# Fitting a nanobody to a PylC N-terminal domain

A tyrosine sits on one helix of this site, with a glutamate next door and leucines nearby. It belongs to our target, a PylC N-terminal domain-containing protein from Bacteroidota, of which the sequence here may be just one domain. Nothing is measured in a lab: every structure and outcome is computed.

The target: MNILITAANSAEAHRLKNQLNTENIILGDYLELPAFMLKSANMIRLPNPISLSYTHEMLTLCLDKEIKKVYALREEELTNLVKAEQLFGEYGIEVVHGS

The starting binder, a nanobody: QVQLQESGGGLVQAGGSLTLSCAVSGLTFSDSIMGWFRQAPGKEREFVAAILVREGYSYYTDSVKGRFTISRDNAKNTVFLQMNSLKPEDTAVYYCAAISIGRSRSLRKAEYAQYWGQGTQVTVSS

This is the structural model for those sequences.
Amino acid sequence: MNILITAANSAEAHRLKNQLNTENIILGDYLELPAFMLKSANMIRLPNPISLSYTHEMLTLCLDKEIKKVYALREEELTNLVKAEQLFGEYGIEVVHGS
Amino acid sequence: QVQLQESGGGLVQAGGSLTLSCAVSGLTFSDSIMGWFRQAPGKEREFVAAILVREGYSYYTDSVKGRFTISRDNAKNTVFLQMNSLKPEDTAVYYCAAISIGRSRSLRKAEYAQYWGQGTQVTVSS
Repeated sequence: MNILITAANSAEAHRLKNQLNTENIILGDYLELPAFMLKSANMIRLPNPISLSYTHEMLTLCLDKEIKKVYALREEELTNLVKAEQLFGEYGIEVVHGS
Repeated sequence: QVQLQESGGGLVQAGGSLTLSCAVSGLTFSDSIMGWFRQAPGKEREFVAAILVREGYSYYTDSVKGRFTISRDNAKNTVFLQMNSLKPEDTAVYYCAAISIGRSRSLRKAEYAQYWGQGTQVTVSS
């Protein structure tokens, strides 16, 4: 079971990771990540929220990475994923509404 | 019991086309991820394509993007793999695979598949 935290370029994402204080956290961002961050096994590039298939791209990525919980820290990500909360739930994935 | 039965394999010339079918019974088709894997002689079974049956969304391994198309017919509980611009490197036994969405795992890894077909041989001659 893995947890995805988006906005990996932000201090907020790293604070949330530390606050959750658990193993199996994957950080990611749809914006470009510095090469040194991508060397981490727990750092991934995310689909861009403007993609017409964004919801399904995120869904299949979550399945591929065994992600069961998503903290979407960017407004454009959260807006899209909240609308798809029922779909994600059918696949066993929780979209977290503010923590 | 769950059964996956492939058909449509055969010998085809390079550049040609072939359509594989996988008829499914014994599971709730709409609540599954269906897909195709292939195994060339001496190699491990590798992912080719998958479809979220309920959503109709599909995804592919990079080497087949733009050449292969996975689709489904909900009325017939059948998944298809349309293979175009075939290359000798596509020669393999092609297997249909399935996983229930309740297991909440990708079909991108063979180890996560719940059910397998018997396989159908595709041979692409140069």

Numbering runs sequentially along each chain, with no antibody scheme. The tyrosine is the target's Tyr91, and two binder loops, CDR2 and CDR3, meet around it. CDR2 also covers the target's His56 and Thr60, while CDR3 reaches its acidic Asp64 and Glu66. Each mutant is built on the best design so far, the incumbent, and compared with it.

## 1. Tyrosine 57 to histidine

Tyrosine 57 to histidine likely makes a far poorer binder than the incumbent. In CDR2, Tyr57 lies against the target's His56 and Thr60. The mutant has no reliable predicted placement, so its contacts are unknown. A smaller, more polar ring may cover this helix less well.

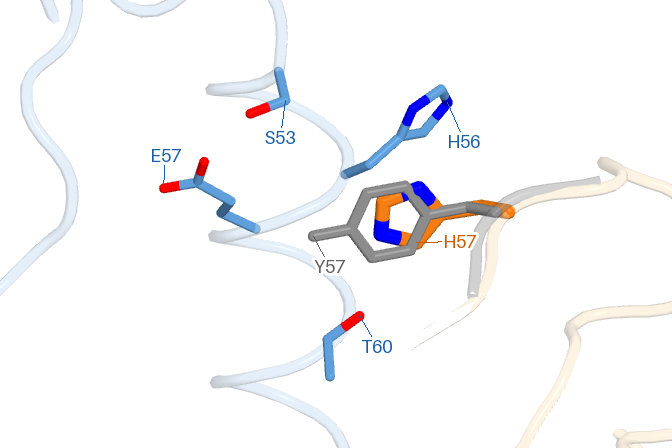
Tyrosine 57 to histidine near the target's His56 and Thr60, with the old side chain gray, the new one orange and target residues blue. Here and below, any dashes link polar atoms that lie close in one sampled model; the text goes by what most predictions agree on, which may be fewer bonds.

## 2. Arginine 105 to tryptophan

Modelling places arginine 105 to tryptophan far below the incumbent. Arg105, in CDR3, forms a salt bridge with the target's Glu66, and the mutant fails to dock convincingly. Tryptophan offers plenty of surface but no positive charge, which is probably what the glutamate calls for.

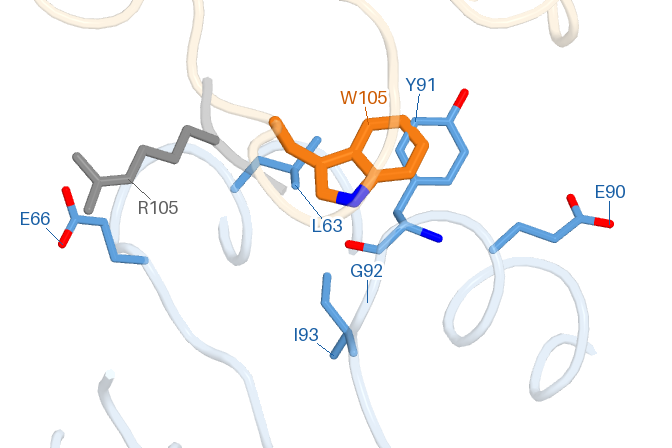
Arginine 105 to tryptophan, overlaid on the earlier pose near the target's Leu63 and Glu66.

## 3. Edits at 52, 55, 57 and 106

This mutant combines leucine 52 to isoleucine, glutamate 55 to asparagine, tyrosine 57 to aspartate and serine 106 to glycine. In silico, its affinity declines sharply.

All four original residues touch the target: Leu52 at Tyr91, Glu55 at His56 and Leu87, Tyr57 at His56 and Thr60, and Ser106 at Leu63 and Asp64. No trustworthy complex emerges, and the blame cannot be divided.

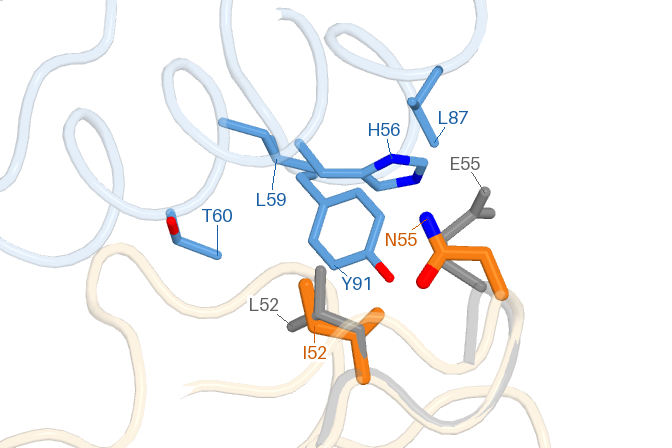
Glutamate 55 to asparagine and leucine 52 to isoleucine, overlaid on the earlier pose near the target's His56, Leu87 and Tyr91.

## 4. Serine 104 to glycine

Changing serine 104 to glycine is predicted to help binding. In CDR3, Ser104 leans on the target's Lys68 and hydrogen-bonds to the backbone of its Tyr91. Glycine gives up the lysine contact and bonds to Tyr91 backbone to backbone, while the binder's Gly102 gains a similar bond with the target's Glu90. Glycine's flexibility may help the loop settle here. This mutant becomes the incumbent.

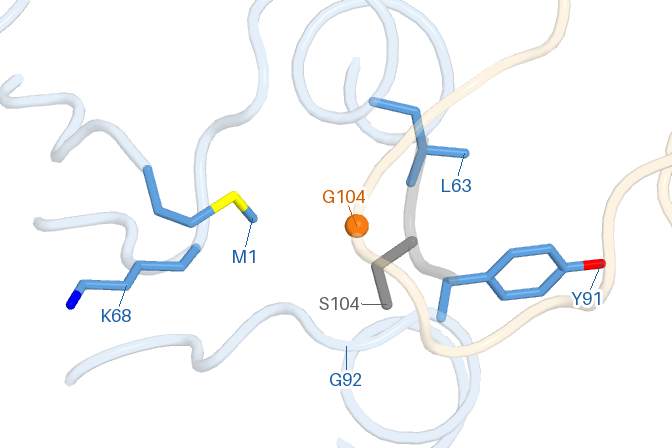
Serine 104 to glycine beside the target's Lys68, Tyr91 and Gly92.

## 5. Arginine 105 to isoleucine

The model suggests that arginine 105 to isoleucine leaves affinity much lower than before. Isoleucine cannot replace the salt bridge to the target's Glu66, and the mutant's position is uncertain. A large aromatic and a compact hydrophobic residue have now both fared badly here, pointing to the missing charge.

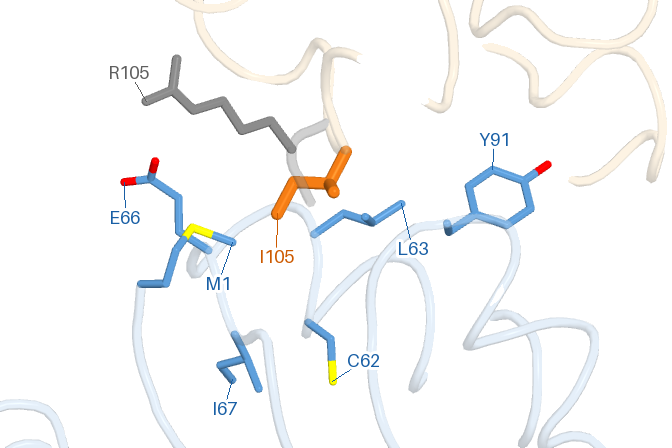
Arginine 105 to isoleucine, overlaid on the earlier pose near the target's Leu63 and Glu66.

## 6. Edits at 54, 57, 101 and 105

Together, arginine 54 to tyrosine, tyrosine 57 to methionine, isoleucine 101 to phenylalanine and arginine 105 to tyrosine greatly reduce predicted binding. The two arginines had bridged to the target's Glu90 and Glu66, while Tyr57 and Ile101 supplied packing. No dependable pose remains. Losing Arg105 could be enough, so we learn little about the other edits.

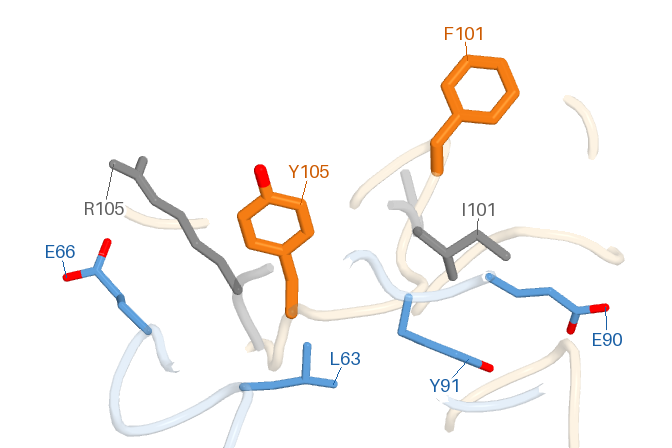
Arginine 105 to tyrosine and isoleucine 101 to phenylalanine, overlaid on the earlier pose near the target's Glu66 and Tyr91.

## 7. Tyrosine 112 to arginine

Tyrosine 112 to arginine likely makes a better binder than the incumbent. In CDR3, Tyr112 rests against the target's Glu66 and hydrogen-bonds to it. Arginine keeps the packing, forms a salt bridge with Glu66 and adds a hydrogen bond to the backbone of the target's Asp64. A long, positive side chain seems well matched to this acidic patch. The edit is carried forward.

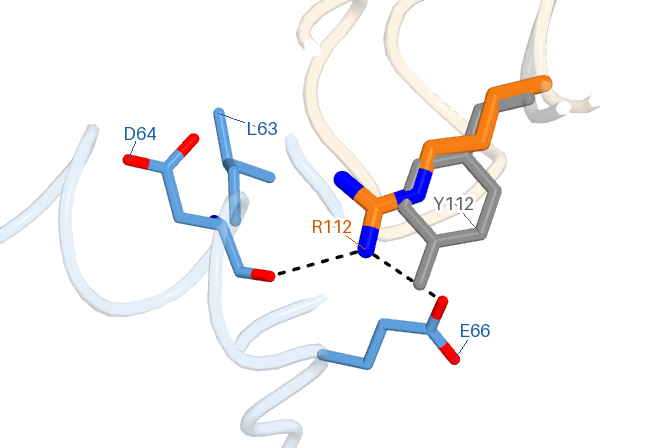
Tyrosine 112 to arginine beside the target's Asp64 and Glu66.

## 8. Edits at 31, 34, 52 and 58

Modelling places the combination of aspartate 31 to arginine, methionine 34 to threonine, leucine 52 to phenylalanine and serine 58 to alanine above the incumbent.

Only position 52 holds steady contact with the target. Leucine there touches the target's Leu59 and Tyr91, and phenylalanine extends this to Thr60 and Leu63. Meanwhile, the binder's Glu55 switches its hydrogen bond from the target's His56 to Tyr91. Fuller coverage of a mostly hydrophobic patch is a plausible explanation, though no edit is tested alone. All four join the incumbent.

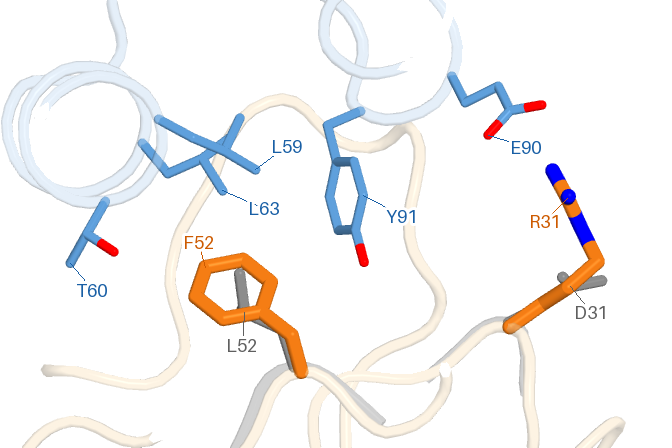
Leucine 52 to phenylalanine and aspartate 31 to arginine, shown with the target's Leu59, Thr60, Leu63 and Tyr91.

## 9. Serine 106 to glutamate

In silico, serine 106 to glutamate sends affinity well below the incumbent's. Ser106, in CDR3, nestles against the target's Leu63 and Asp64, with a backbone-to-backbone hydrogen bond to the first and another hydrogen bond to the second. The mutant cannot be placed reliably. Glutamate probably crowds this spot and repels the aspartate.

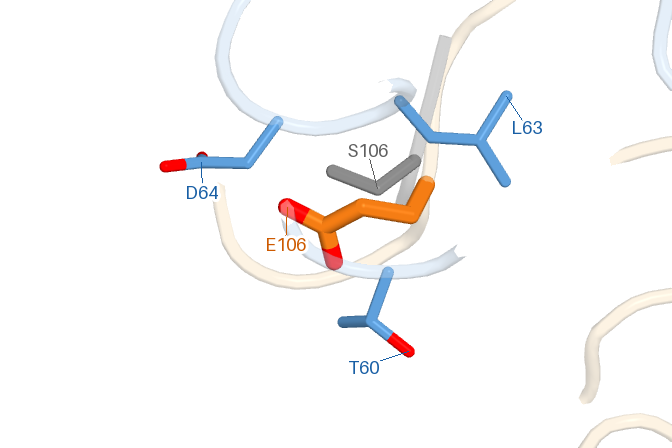
Serine 106 to glutamate near the target's Thr60, Leu63 and Asp64.

## 10. Phenylalanine 52 to tyrosine

Changing phenylalanine 52 to tyrosine is predicted to be neutral for binding. The ring still meets the target's Leu59, Leu63 and Tyr91, now touches His56, and trades packing against Thr60 for hydrogen bonds to that residue and its backbone. These bonds may only repay the cost of taking a hydroxyl out of water. The incumbent keeps Phe52.

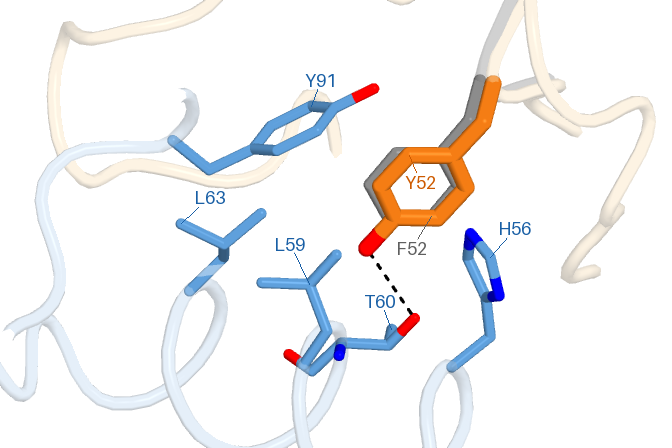
Phenylalanine 52 to tyrosine among the target's His56, Leu59, Thr60, Leu63 and Tyr91.

## 11. Glutamate 55 to valine

The model suggests that glutamate 55 to valine leaves affinity far lower than before. In CDR2, Glu55 lies along the target's His56, Leu87 and Tyr91 and hydrogen-bonds to the tyrosine. Valine only grazes Leu87, and the backbone bonds from the binder's Gly102 and Gly104 vanish too. Although Glu55 began close to a like charge, the target's Glu90, its reach and polar tip appear valuable.

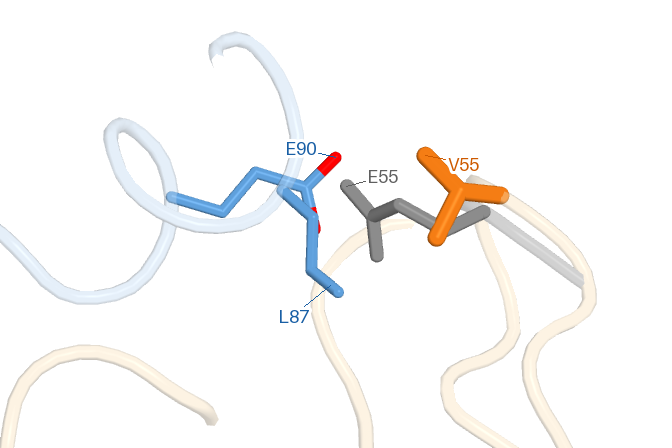
Glutamate 55 to valine near the target's Leu87 and Glu90, with the old binder overlaid on the new pose.

## 12. Edits at 33, 54, 57 and 112

Isoleucine 33 to tyrosine, arginine 54 to tyrosine, tyrosine 57 to serine and arginine 112 to isoleucine jointly cause a large drop in predicted binding. They remove the arginines paired with the target's Glu90 and Glu66 and replace residues touching its Tyr91 and His56. With no credible docking and so much changed, no single cause stands out.

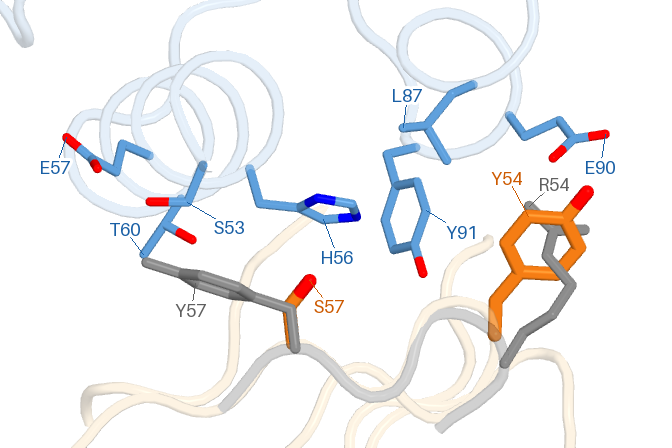
Tyrosine 57 to serine and arginine 54 to tyrosine, overlaid on the earlier pose near the target's His56, Thr60 and Glu90.

## 13. Edits at 31, 52, 99 and 101

Arginine 31 to asparagine, phenylalanine 52 to leucine, isoleucine 99 to valine and isoleucine 101 to valine likely add up to a far poorer binder.

Positions 31 and 99 have no lasting target contact before or after. Leu52 keeps the target's Leu59 and Tyr91 but loses Thr60 and Leu63. Val101 keeps Tyr91 but lets go of the target's Glu90, as does the backbone of the binder's Gly102. The smaller side chains may leave the interface underfilled, though their effects cannot be separated.

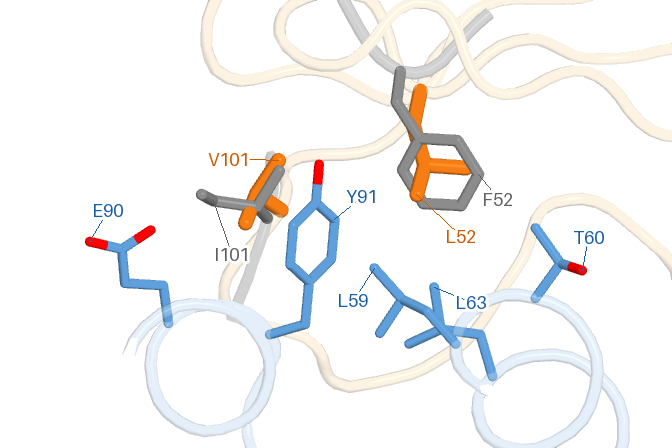
Phenylalanine 52 to leucine and isoleucine 101 to valine near the target's Leu59, Thr60, Leu63, Glu90 and Tyr91.

## 14. Glycine 104 to serine

Modelling places glycine 104 to serine level with the incumbent. This time serine keeps the backbone-to-backbone bond with the target's Tyr91, touches its Lys68 and hydrogen-bonds to the backbone of its Gly92. The binder's Glu55 loses its packing against the target's His56. Glycine's earlier advantage evidently depends on the surrounding design, perhaps because the loop now settles with either small residue. Gly104 stays.

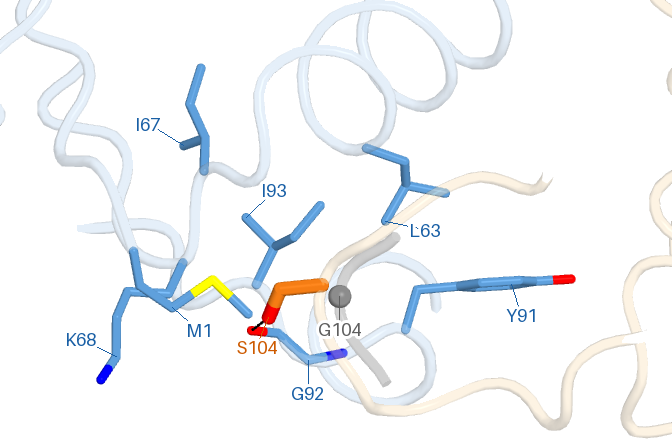
Glycine 104 to serine beside the target's Lys68, Tyr91 and Gly92.

## 15. Glycine 104 to aspartate

In silico, glycine 104 to aspartate lowers affinity relative to the incumbent. Aspartate forms a salt bridge with the target's Lys68, and the binder's Phe52 gains contact with the target's His56. However, the backbone bonds to the target's Glu90 and Tyr91 both go, as does the packing of the binder's Glu55 against Tyr91. The new charge pair seems not to repay the disturbed fit.

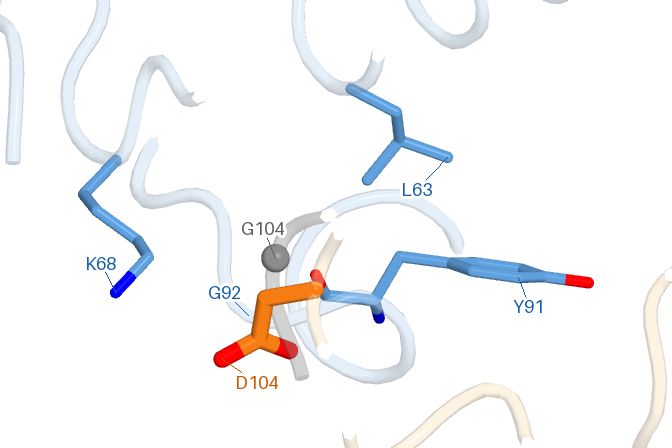
Glycine 104 to aspartate beside the target's Lys68 and Tyr91.

## 16. Isoleucine 33 to proline

Changing isoleucine 33 to proline is predicted to hurt binding badly. Ile33, in CDR1, presses against the target's Tyr91, and the mutant yields no convincing complex. Proline has less reach, constrains the backbone and lacks an amide hydrogen, so it could disrupt both that contact and the nanobody's local shape.

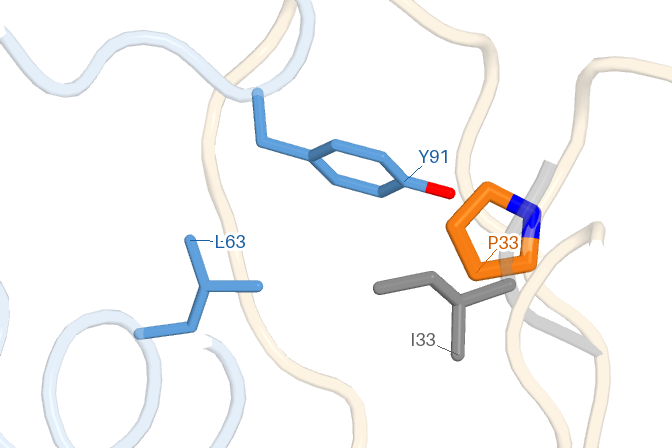
Isoleucine 33 to proline, overlaid on the earlier pose near the target's Leu63 and Tyr91.

## 17. Isoleucine 101 to lysine

The model suggests that isoleucine 101 to lysine leaves affinity about where it was. In CDR3, Ile101 lies against the target's Glu90 and Tyr91. Lysine keeps the tyrosine contact and forms a salt bridge with the glutamate.

Elsewhere, the binder's Tyr57 reaches the target's Leu59, and the backbone of the binder's Ala58 bonds to the target's His56. The binder's Glu55 slips off His56, and Gly102 and Gly104 lose their backbone bonds. Gains and losses appear to cancel, and Ile101 stays.

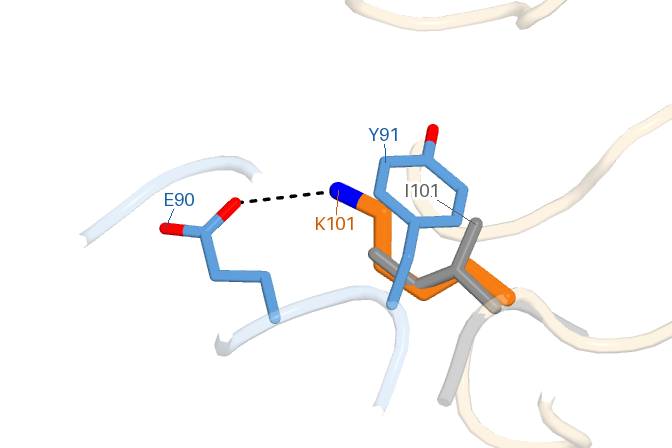
Isoleucine 101 to lysine beside the target's Glu90 and Tyr91.

## What this target wants

The best design overall is mutant 8, which differs from the start by Arg31, Thr34, Phe52, Ala58, Gly104 and Arg112. It is predicted to bind far better than the starting nanobody, with a confidently modelled interface.

Its sequence: QVQLQESGGGLVQAGGSLTLSCAVSGLTFSRSITGWFRQAPGKEREFVAAIFVREGYAYYTDSVKGRFTISRDNAKNTVFLQMNSLKPEDTAVYYCAAISIGRGRSLRKAERAQYWGQGTQVTVSS

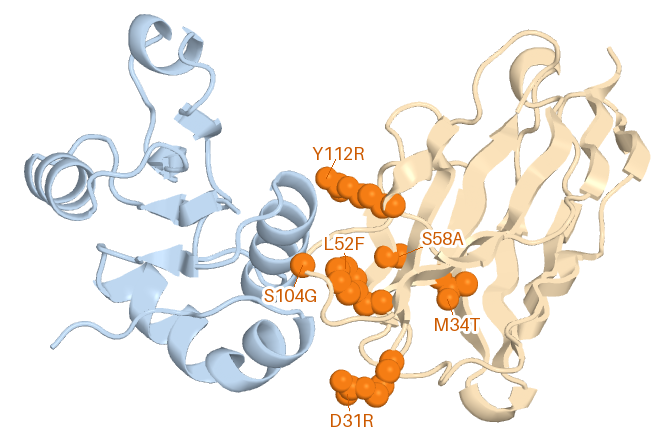
The final complex, with the target pale blue, the binder pale orange and side chains that differ from the start as orange spheres.

The predictions favor a well-filled surface around the target's Tyr91. On the binder, that means an aromatic ring at 52, either phenylalanine or tyrosine, together with isoleucine at 33 and the long, polar Glu55. Position 101 accepts isoleucine or lysine, and Tyr57 is worth keeping against the target's His56.

They also favor positive charge facing the target's acidic residues, especially Arg105 and Arg112 at Glu66. The binder's Arg108 and Arg54 pair with the target's Asp64 and Glu90, though neither is tested alone. Where CDR3 runs close to the target's backbone, small residues suit it: glycine or serine at 104, and serine at 106.

The predictions argue against acidic residues at binder positions 104 and 106, hydrophobic replacements for Arg105, proline at 33, valine at 55 and histidine at 57. An added hydrogen bond or salt bridge is favored only when the surrounding fit survives it.